Client: The target is NudC domain-containing protein 2 from Trichinella, possibly only one domain of it. The binder is a 92-residue minibinder.
Target sequence: MSHFDERSGIIACQTPWGRWWQTLEEVFVEFELQKPVKGKQLFGEITKKTVRFEINGEPLLKGELFNIVHENESTWTVEKNLLCIMLSKAKADSSNCWRSLFADGDFKADEETFDYMERKLVLEKFQKENPGMDFTGSEITGNYHNGGPQLPD
Starting binder: GALRKLYNAPGVQLWEDDDGNVDIVDLDPSDIGPSEPRPPGGWIALRVPMPEVARAALREAFAAGDPPPLDSFDDLAAYVFSVAREAEARAR

Folding the sequences together gives this model.
Amino acid sequence: MSHFDERSGIIACQTPWGRWWQTLEEVFVEFELQKPVKGKQLFGEITKKTVRFEINGEPLLKGELFNIVHENESTWTVEKNLLCIMLSKAKADSSNCWRSLFADGDFKADEETFDYMERKLVLEKFQKENPGMDFTGSEITGNYHNGGPQLPD
Amino acid sequence: GALRKLYNAPGVQLWEDDDGNVDIVDLDPSDIGPSEPRPPGGWIALRVPMPEVARAALREAFAAGDPPPLDSFDDLAAYVFSVAREAEARAR
């Protein structure tokens, strides 16, 4: 299924190299490599405020993160030709929806995508606060995608 | 499917469809978080499938016209989920 299946609830920001998305507690990055690589060809560094990834000494992804993460709870892996980064947000609440991956605005979600991301985080907040409820099948809809309910004036 | 409006206030609406979903609508999503000014006419909804017991409780809660003032998306969502949660808990 494309884009991790829309039914999975992933609202992703597309980038030239792959995509990133977020949950209430985490930021995920998928970086598509041109060829399968072995872990020793990759250098990866995650600090509280920055990431830096290189392959054979050449830069892949480097920048100051939109907000602070827990370095010790953040990690990365490579499987086949996909670099997967998981960043653990230091502030896990719905008000900490990242507008861009980096603080300088790089890989910024467009307005429509960001609005959907914000609503997804609100849903996740309510899921966390209401563990006895079943939110299976919930989704974010709207008129941005030529879908969702048609609202009367 | 058909939509039934359960609640309407400036900037927010609550709808039920005939497929078992409840839609909590934010007519101005920029009110929830910091954002650049939005183009006019954009809206976002949380669509939540709910069992009939929860949807019936929502119809009753809103039919009397006595919900607390619910004029933000967060307040509406919190009230909707509190009503649904209580109804579903009783049905267990």
């Amino acid at each position: 299924m494309s884009h991790f299946d829309e039914r999975s609830g992933i609202i992703a920001c597309q980038t030239p190299w792959g995509r990133w998305w977020q949950t209430l507690e985490e930021v995920f990055v998928e970086f598509e490599l041109q060829k399968p690589v072995k872990g020793k060809q990759l250098f990866g560094e995650i600090t509280k405020k920055t990431v830096r990834f290189e392959i054979n000494g050449e830069p892949l992804l480097k920048g100051e993160l939109f907000n602070i993460v827990h370095e010790n709870e953040s990690t990365w892996t490579v499987e086949k030709n996909l670099l997967c980064i998981m960043l653990s947000k230091a502030k896990a609440d719905s008000s900490n929806c990242w507008r861009s991956l980096f603080a300088d605005g790089d890989f910024k979600a467009d307005e429509e995508t960001f609005d959907y991301m914000e609503r997804k985080l609100v849903l996740e907040k309510f899921q966390k606060e209401n563990p006895g409820m079943d939110f299976t099948g919930s989704e974010i809809t709207g008129n941005y995608h030529n879908g969702g309910p048609q609202l009367p004036d | 499917g058909a939509l039934r409006k359960l609640y309407n206030a400036p900037g927010v609406q609550l709808w039920e469809d005939d497929d078992g979903n409840v839609d909590i609508v934010d007519l101005d999503p920029s009110d929830i978080g910091p954002s650049e000014p939005r183009p006019p006419g954009g809206w976002i909804a949380l669509r939540v499938p709910m069992p009939e017991v929860a949807r019936a409780a929502l119809r009753e809660a809103f039919a009397a016209g006595d919900p607390p003032p619910l004029d933000s998306f967060d307040d509406l969502a919190a009230y909707v989920f509190s009503v649904a949660r209580e109804a579903e808990a009783r049905a267990r």
How does the starting design sit?

Consultant: Its centre is a binder strand, residues 44 to 49, lying along the target strand E139 to G142. A45 and R47 pair with target T141 and E139 through backbone hydrogen bonds, and L46 rests on target L123 and I140. On one side, a binder helix places F73, A77, A78, F81, A84 and R85 against the target helix around F126 and the loop from N130 to F135. On the other, L3, W15 and W43 meet the target's tail, P149 to P152. The loop from P29 to W43 spans target D115, Y144 and N143. Bear in mind that every structure and every outcome here is a model's estimate; nothing has been measured at the bench.

Client: Start with L3E plus F81I. L3 touches target P149, and F81 sits among target F126, M133 and F135. Can the L3E/F81I variant out-bind the incumbent?

Consultant: No, it is predicted to fall far short, so the starting design remains the incumbent. The model gives no trustworthy placement for either new residue. E3 puts a charge where a greasy side chain met proline, and I81 gives up an aromatic ring; either could hurt, and the pair can't be separated.

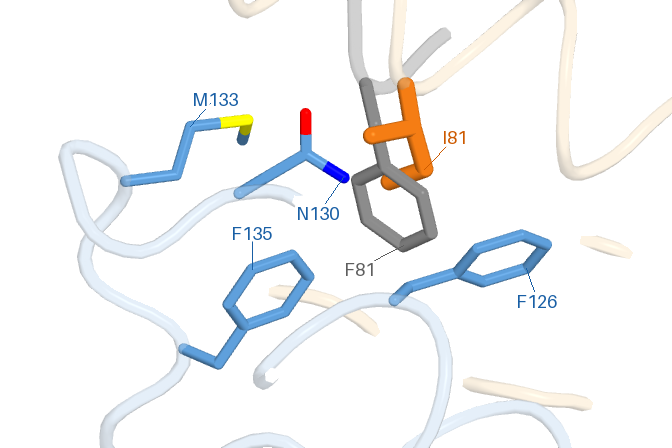
The F81I replacement beside target F126, N130, M133 and F135, with the old side chain in gray, the new one in orange and the target's residues in blue. These views use one predicted model apiece and draw its polar contacts as dashes; only those that persist from model to model count as bonds in the text.

Client: Next, S35Y with R47Y. S35 only grazes target F114. R47 pairs with target E139 through its backbone and also forms a salt bridge with it. Is this expected to increase the affinity of the binder for the target?

Consultant: No; a decrease is expected, and the incumbent stays. Y47 keeps the backbone pairing with target E139 and adds a backbone hydrogen bond to target S138, but the salt bridge is gone. Y35 finds no stable partner. The binder also shifts, and W43 loses target N143. Tyrosine can't replace arginine's positive charge, which may be part of the cost.

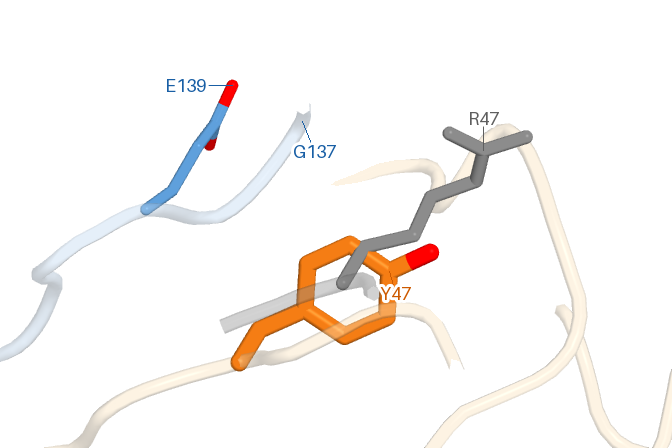
The R47Y replacement near target G137 and E139, with the old binder laid onto the new pose.

Client: Now L46F and P49K. L46 rests on target L123 and I140, P49 on target G137 and S138. Good or bad for binding?

Consultant: Bad, and by a wide margin in the prediction, so the incumbent is unchanged. Neither new side chain is placed with confidence. Phenylalanine is bulkier than leucine and may not fit between the strand and helix, while lysine swaps a compact proline for a long charged chain. Which one does the damage is unknown.

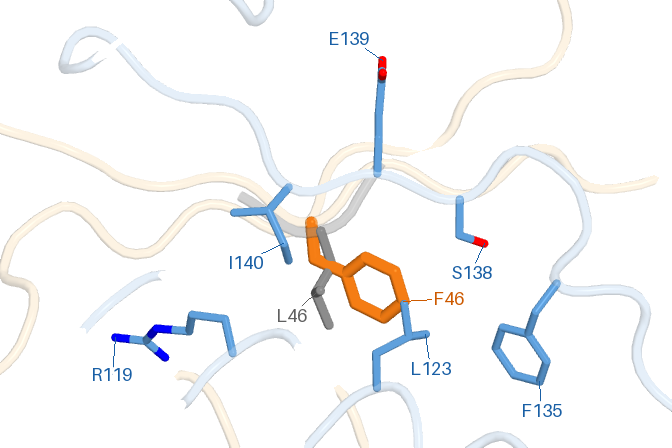
The L46F replacement among target R119, L123, F135, S138, E139 and I140.

Client: D26E and A78N. D26 forms a salt bridge with target R119, and A78 sits against target F126. If you have time, could you check for me whether this design gives the target a stronger partner than the incumbent?

Consultant: No, an equivalent one, as modelled, and the incumbent is kept. E26 loses hold of target R119, even though its charge is the same. N78 leaves target F126 but hydrogen-bonds to target N130, and M50 reaches target M133 as the pose shifts. The new contacts may roughly pay for the lost ones.

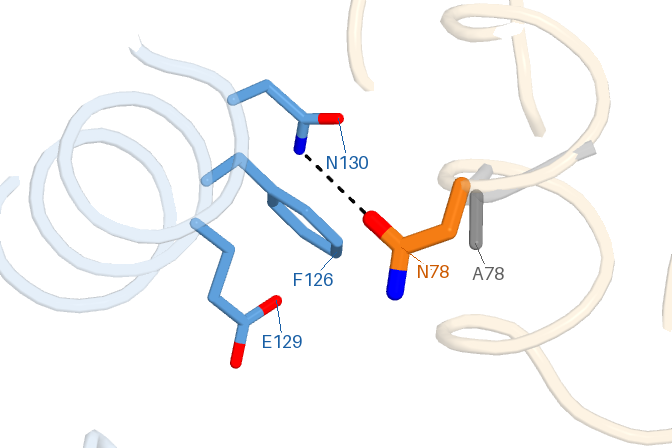
The A78N replacement near target F126, E129 and N130, with the old binder laid onto the new pose.

Client: F81Y with R85N, then. F81 has the same three partners as before, and R85 hydrogen-bonds to target N130 and lies against M133. Say what the two replacements do to the interaction with the target.

Consultant: They are predicted to loosen it, and the incumbent holds. Y81 keeps target M133 and F135 but loses F126, and the shorter N85 does little more than brush target G132. The binder shifts: L46 gains target F135, but W15, W43 and P49 each give up a contact. Tyrosine's added hydroxyl is polar in a greasy spot, a possible factor alongside the shortened 85.

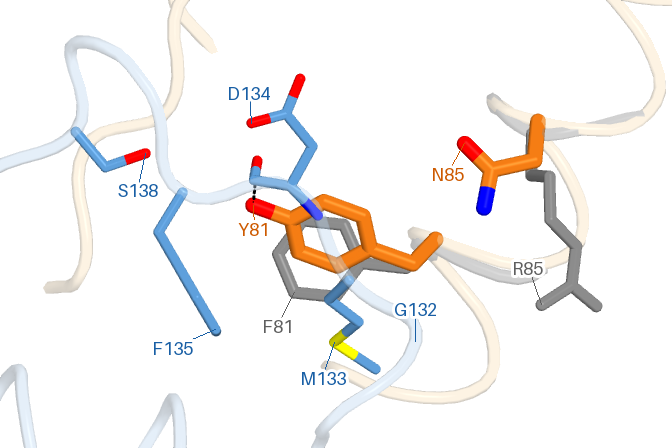
The F81Y and R85N replacements near target G132, M133, D134, F135 and S138, with the old binder laid onto the new pose.

Client: L27A and L46V. L27 only skims target L151, while L46 holds target L123 and I140. Is binding preserved, improved or reduced?

Consultant: Reduced, according to the prediction, so the incumbent carries on. A27 skims target L151 just as L27 did. V46 keeps target L123 and picks up R119, but loses I140. With so little change at 27, the smaller side chain at 46 is the likelier culprit, though not a proven one.

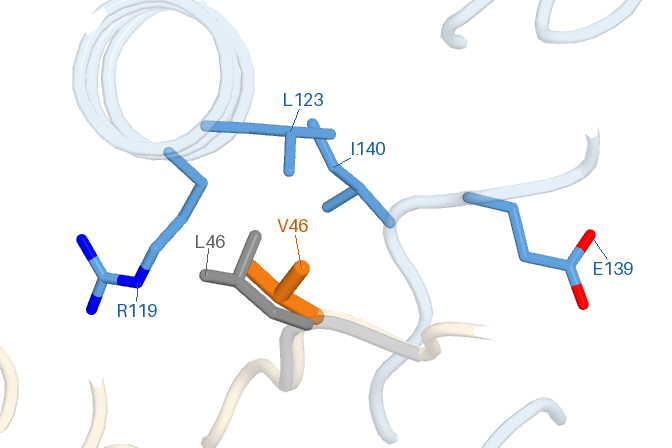
The L46V replacement near target R119, L123, E139 and I140.

Client: G42S and F73I. G42 sits loosely by target N143 and Y144, and F73 lies on target R119. Can this design out-bind the incumbent?

Consultant: Yes, it is predicted to, and it becomes the new incumbent. I73 now meets target F126, a greasy partner that suits it better than a charged arginine. S42 still only grazes target N143. The pose shifts, costing W15 its contact with target L151 and F81 its contact with F126, so the gain isn't a simple sum of contacts.

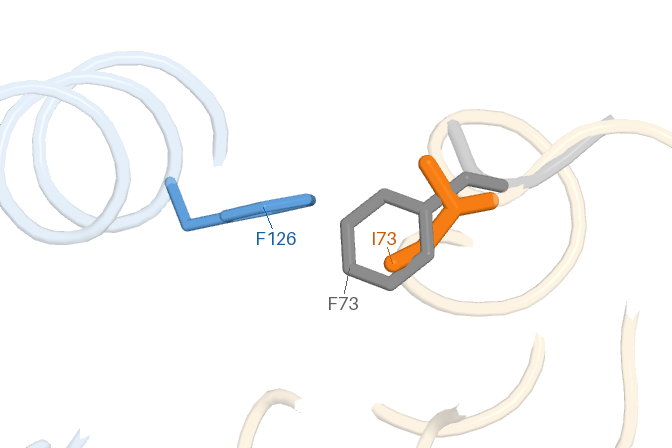
The F73I replacement near target F126, with the old binder laid onto the new pose.

Client: On that new incumbent, I44T and P49S. I44 packs against target Y144, and P49 still covers target G137 and S138. Is this expected to increase affinity?

Consultant: No; a decrease is expected, and the incumbent stays. T44 only skims target T141 and G142, and S49 sits loosely by target D134 and S138. W15, D23 and V48 gain contacts elsewhere, evidently not enough. Both replacements are smaller or more polar, so greasy contact is probably lost at each.

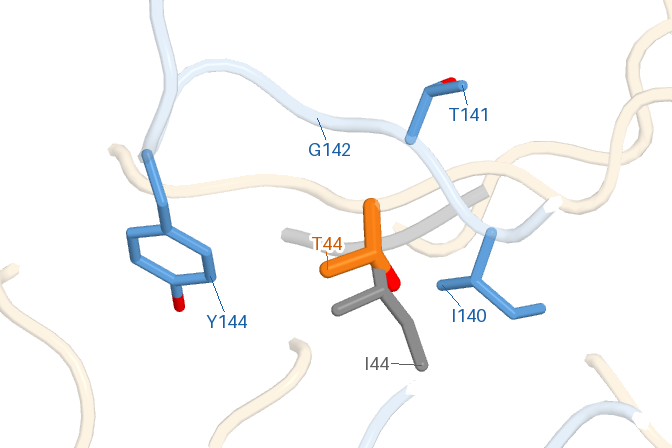
The I44T replacement near target I140, T141, G142 and Y144.

Client: G33N and G41T. G33 grazes target S94 and S95, while G41 offers a backbone hydrogen bond to target N143. Good or bad for binding?

Consultant: Neither, by prediction; it ties, and the incumbent is retained. N33 gains a hydrogen bond to target E118, T41 keeps its backbone bond, and E36 now reaches target F114. The contacts alone don't say why these additions bring no benefit.

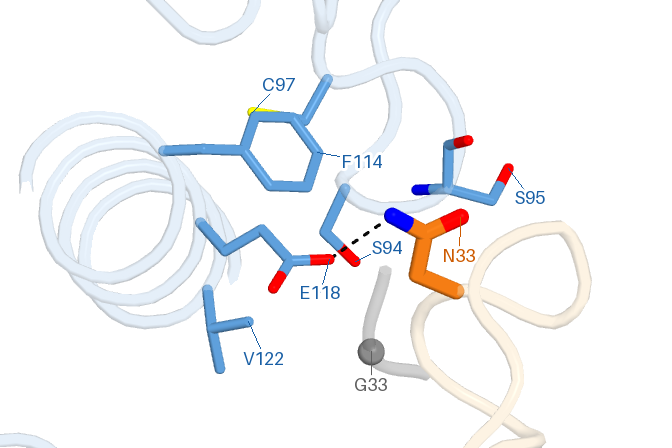
The G33N replacement near target S94, S95, C97, F114, E118 and V122.

Client: I44H and F81S. I44 rests on target Y144, and F81 now sits among target N130, M133 and F135. Could you check whether this gives the target a stronger partner than the incumbent?

Consultant: No, a much weaker one is predicted, and the incumbent stands. Neither new residue has a reliable placement. Both replacements trade a greasy side chain for a polar one, and serine is also far smaller than phenylalanine. The shares of blame can't be divided.

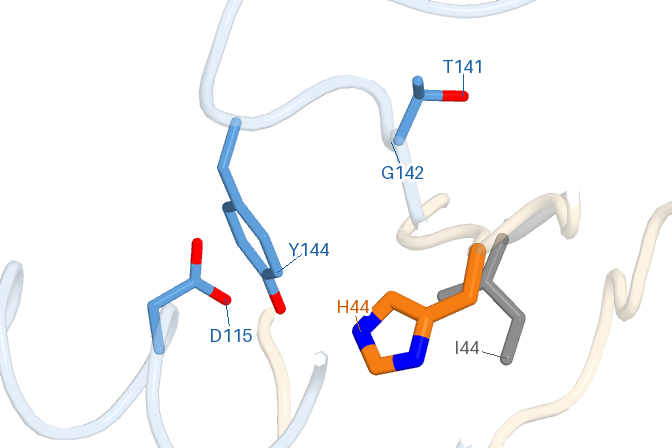
The I44H replacement near target D115, T141, G142 and Y144.

Client: P29A and G33L. P29 has no steady contact in the incumbent, and G33 still only grazes target S94 and S95. Say what this does to the interaction.

Consultant: It is predicted to tighten it, and this design becomes the incumbent. L33 settles on target E118 and Y144, and A29 also reaches Y144. Nearby, I32 gains target V122 and P34 gains S95; on the helix, A84 gains M133. A likely reason is that leucine supplies greasy surface that glycine lacks, though A29 may contribute.

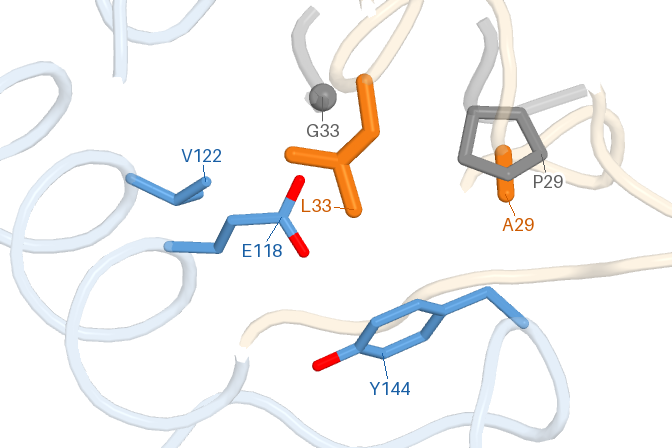
The G33L and P29A replacements near target E118, V122 and Y144.

Client: L3R and R47L. L3 now lies on target P152, and R47 still has its backbone pairing and salt bridge with target E139. Is binding preserved, improved or reduced?

Consultant: Preserved, as predicted, so the incumbent is unchanged. R3 stays on target P152. L47 keeps the backbone pairing with target E139, loses the salt bridge and adds contact with T141. Greasy contact may be making up for the lost charge pair.

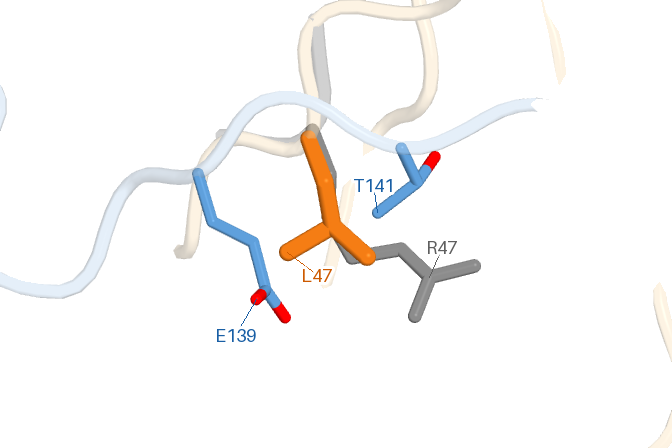
The R47L replacement near target E139 and T141.

Client: L3V and I44K. L3 is on target P152, and I44 now packs on target I140 and Y144. Can this design out-bind the incumbent?

Consultant: No, it is predicted to fall short, and the incumbent stays. V3 loses its steady contact. K44 forms a salt bridge with target E118 and touches N143, but leaves I140 and Y144. The pose shifts, and I32, L33 and P34 lose target V122, E118 and S95. One new charge pair probably doesn't repay that lost packing.

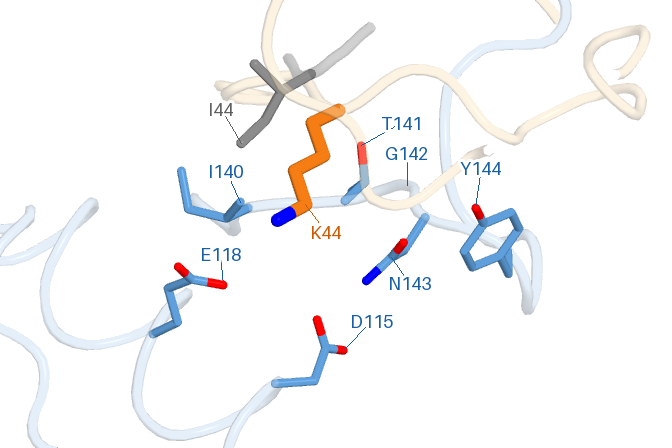
The I44K replacement near target D115, E118, I140, T141, G142, N143 and Y144.

Client: D23L and I44L. D23 has no steady contact, and I44 packs on target I140 and Y144. Is an increase in affinity expected?

Consultant: Yes, an increase is expected, and this is the new incumbent. L23 still touches nothing steadily, and L44 keeps the same two partners. S42 now packs on target N143, and W43 adds T141. Leucine's slightly different shape may help its neighbours settle, but the contacts explain the gain only in part.

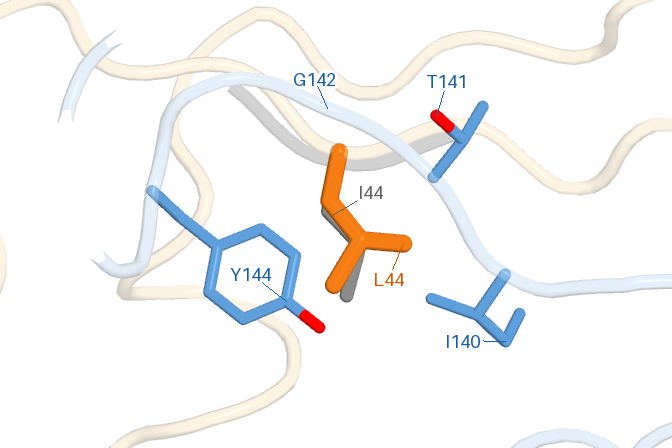
The I44L replacement near target I140, T141, G142 and Y144.

Client: L33G and L44I. L33 covers target E118 and Y144; L44 covers I140 and Y144. Good or bad for binding?

Consultant: Bad, and strongly so in the prediction; the incumbent is kept. G33 only grazes target S94, S95 and E118, and I44 keeps Y144 but loses I140. A29, S35 and S42 also lose contacts, while W15 and G41 each gain one. Glycine has no side chain to cover the target, a probable share of the loss.

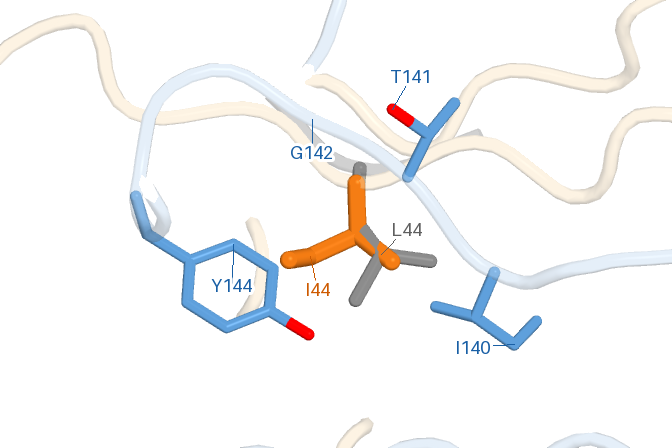
The L44I replacement near target I140, T141, G142 and Y144.

Client: Which design is best overall, then?

Consultant: The one with G42S, F73I, P29A, G33L, D23L and I44L together, predicted to bind far better than the start.
Final binder: GALRKLYNAPGVQLWEDDDGNVLIVDLDASDILPSEPRPPGSWLALRVPMPEVARAALREAFAAGDPPPLDSIDDLAAYVFSVAREAEARAR

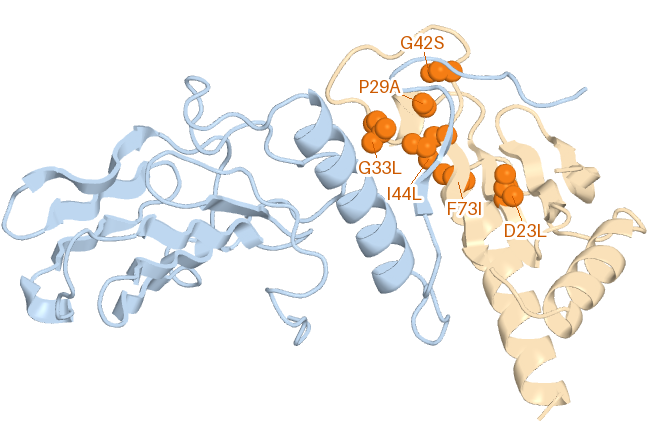
The whole final complex, target in pale blue and binder in pale orange, with the side chains that differ from the start as orange spheres.

Client: What does this target want from a binder?

Consultant: The predictions favor a greasy strand edge. Position 44 wants leucine or isoleucine against target I140 and Y144; designs with threonine, histidine or lysine there all fared worse, each alongside a second replacement. Position 46 seems to want leucine itself, since the designs with valine and phenylalanine both lost. At 47, the backbone pairing with target E139 matters, but the salt bridge looks dispensable: leucine tied, while tyrosine came with a loss.

On the helix, keep phenylalanine at 81 for target M133 and F135; isoleucine, tyrosine and serine all appeared in losing designs, never alone. Isoleucine at 73 suits target F126. In the loop, leucine at 33 covers target E118 and Y144, where asparagine brought no gain and a return to glycine came with a large loss. Proline at 49 is worth keeping, with the same caution about paired replacements. Position 3 tolerates arginine, but glutamate and valine appeared in weaker designs.

Avoid polar or undersized side chains in the greasy centre, and don't count on a new charge pair to repay lost packing. Whether any of these designs truly binds remains unknown.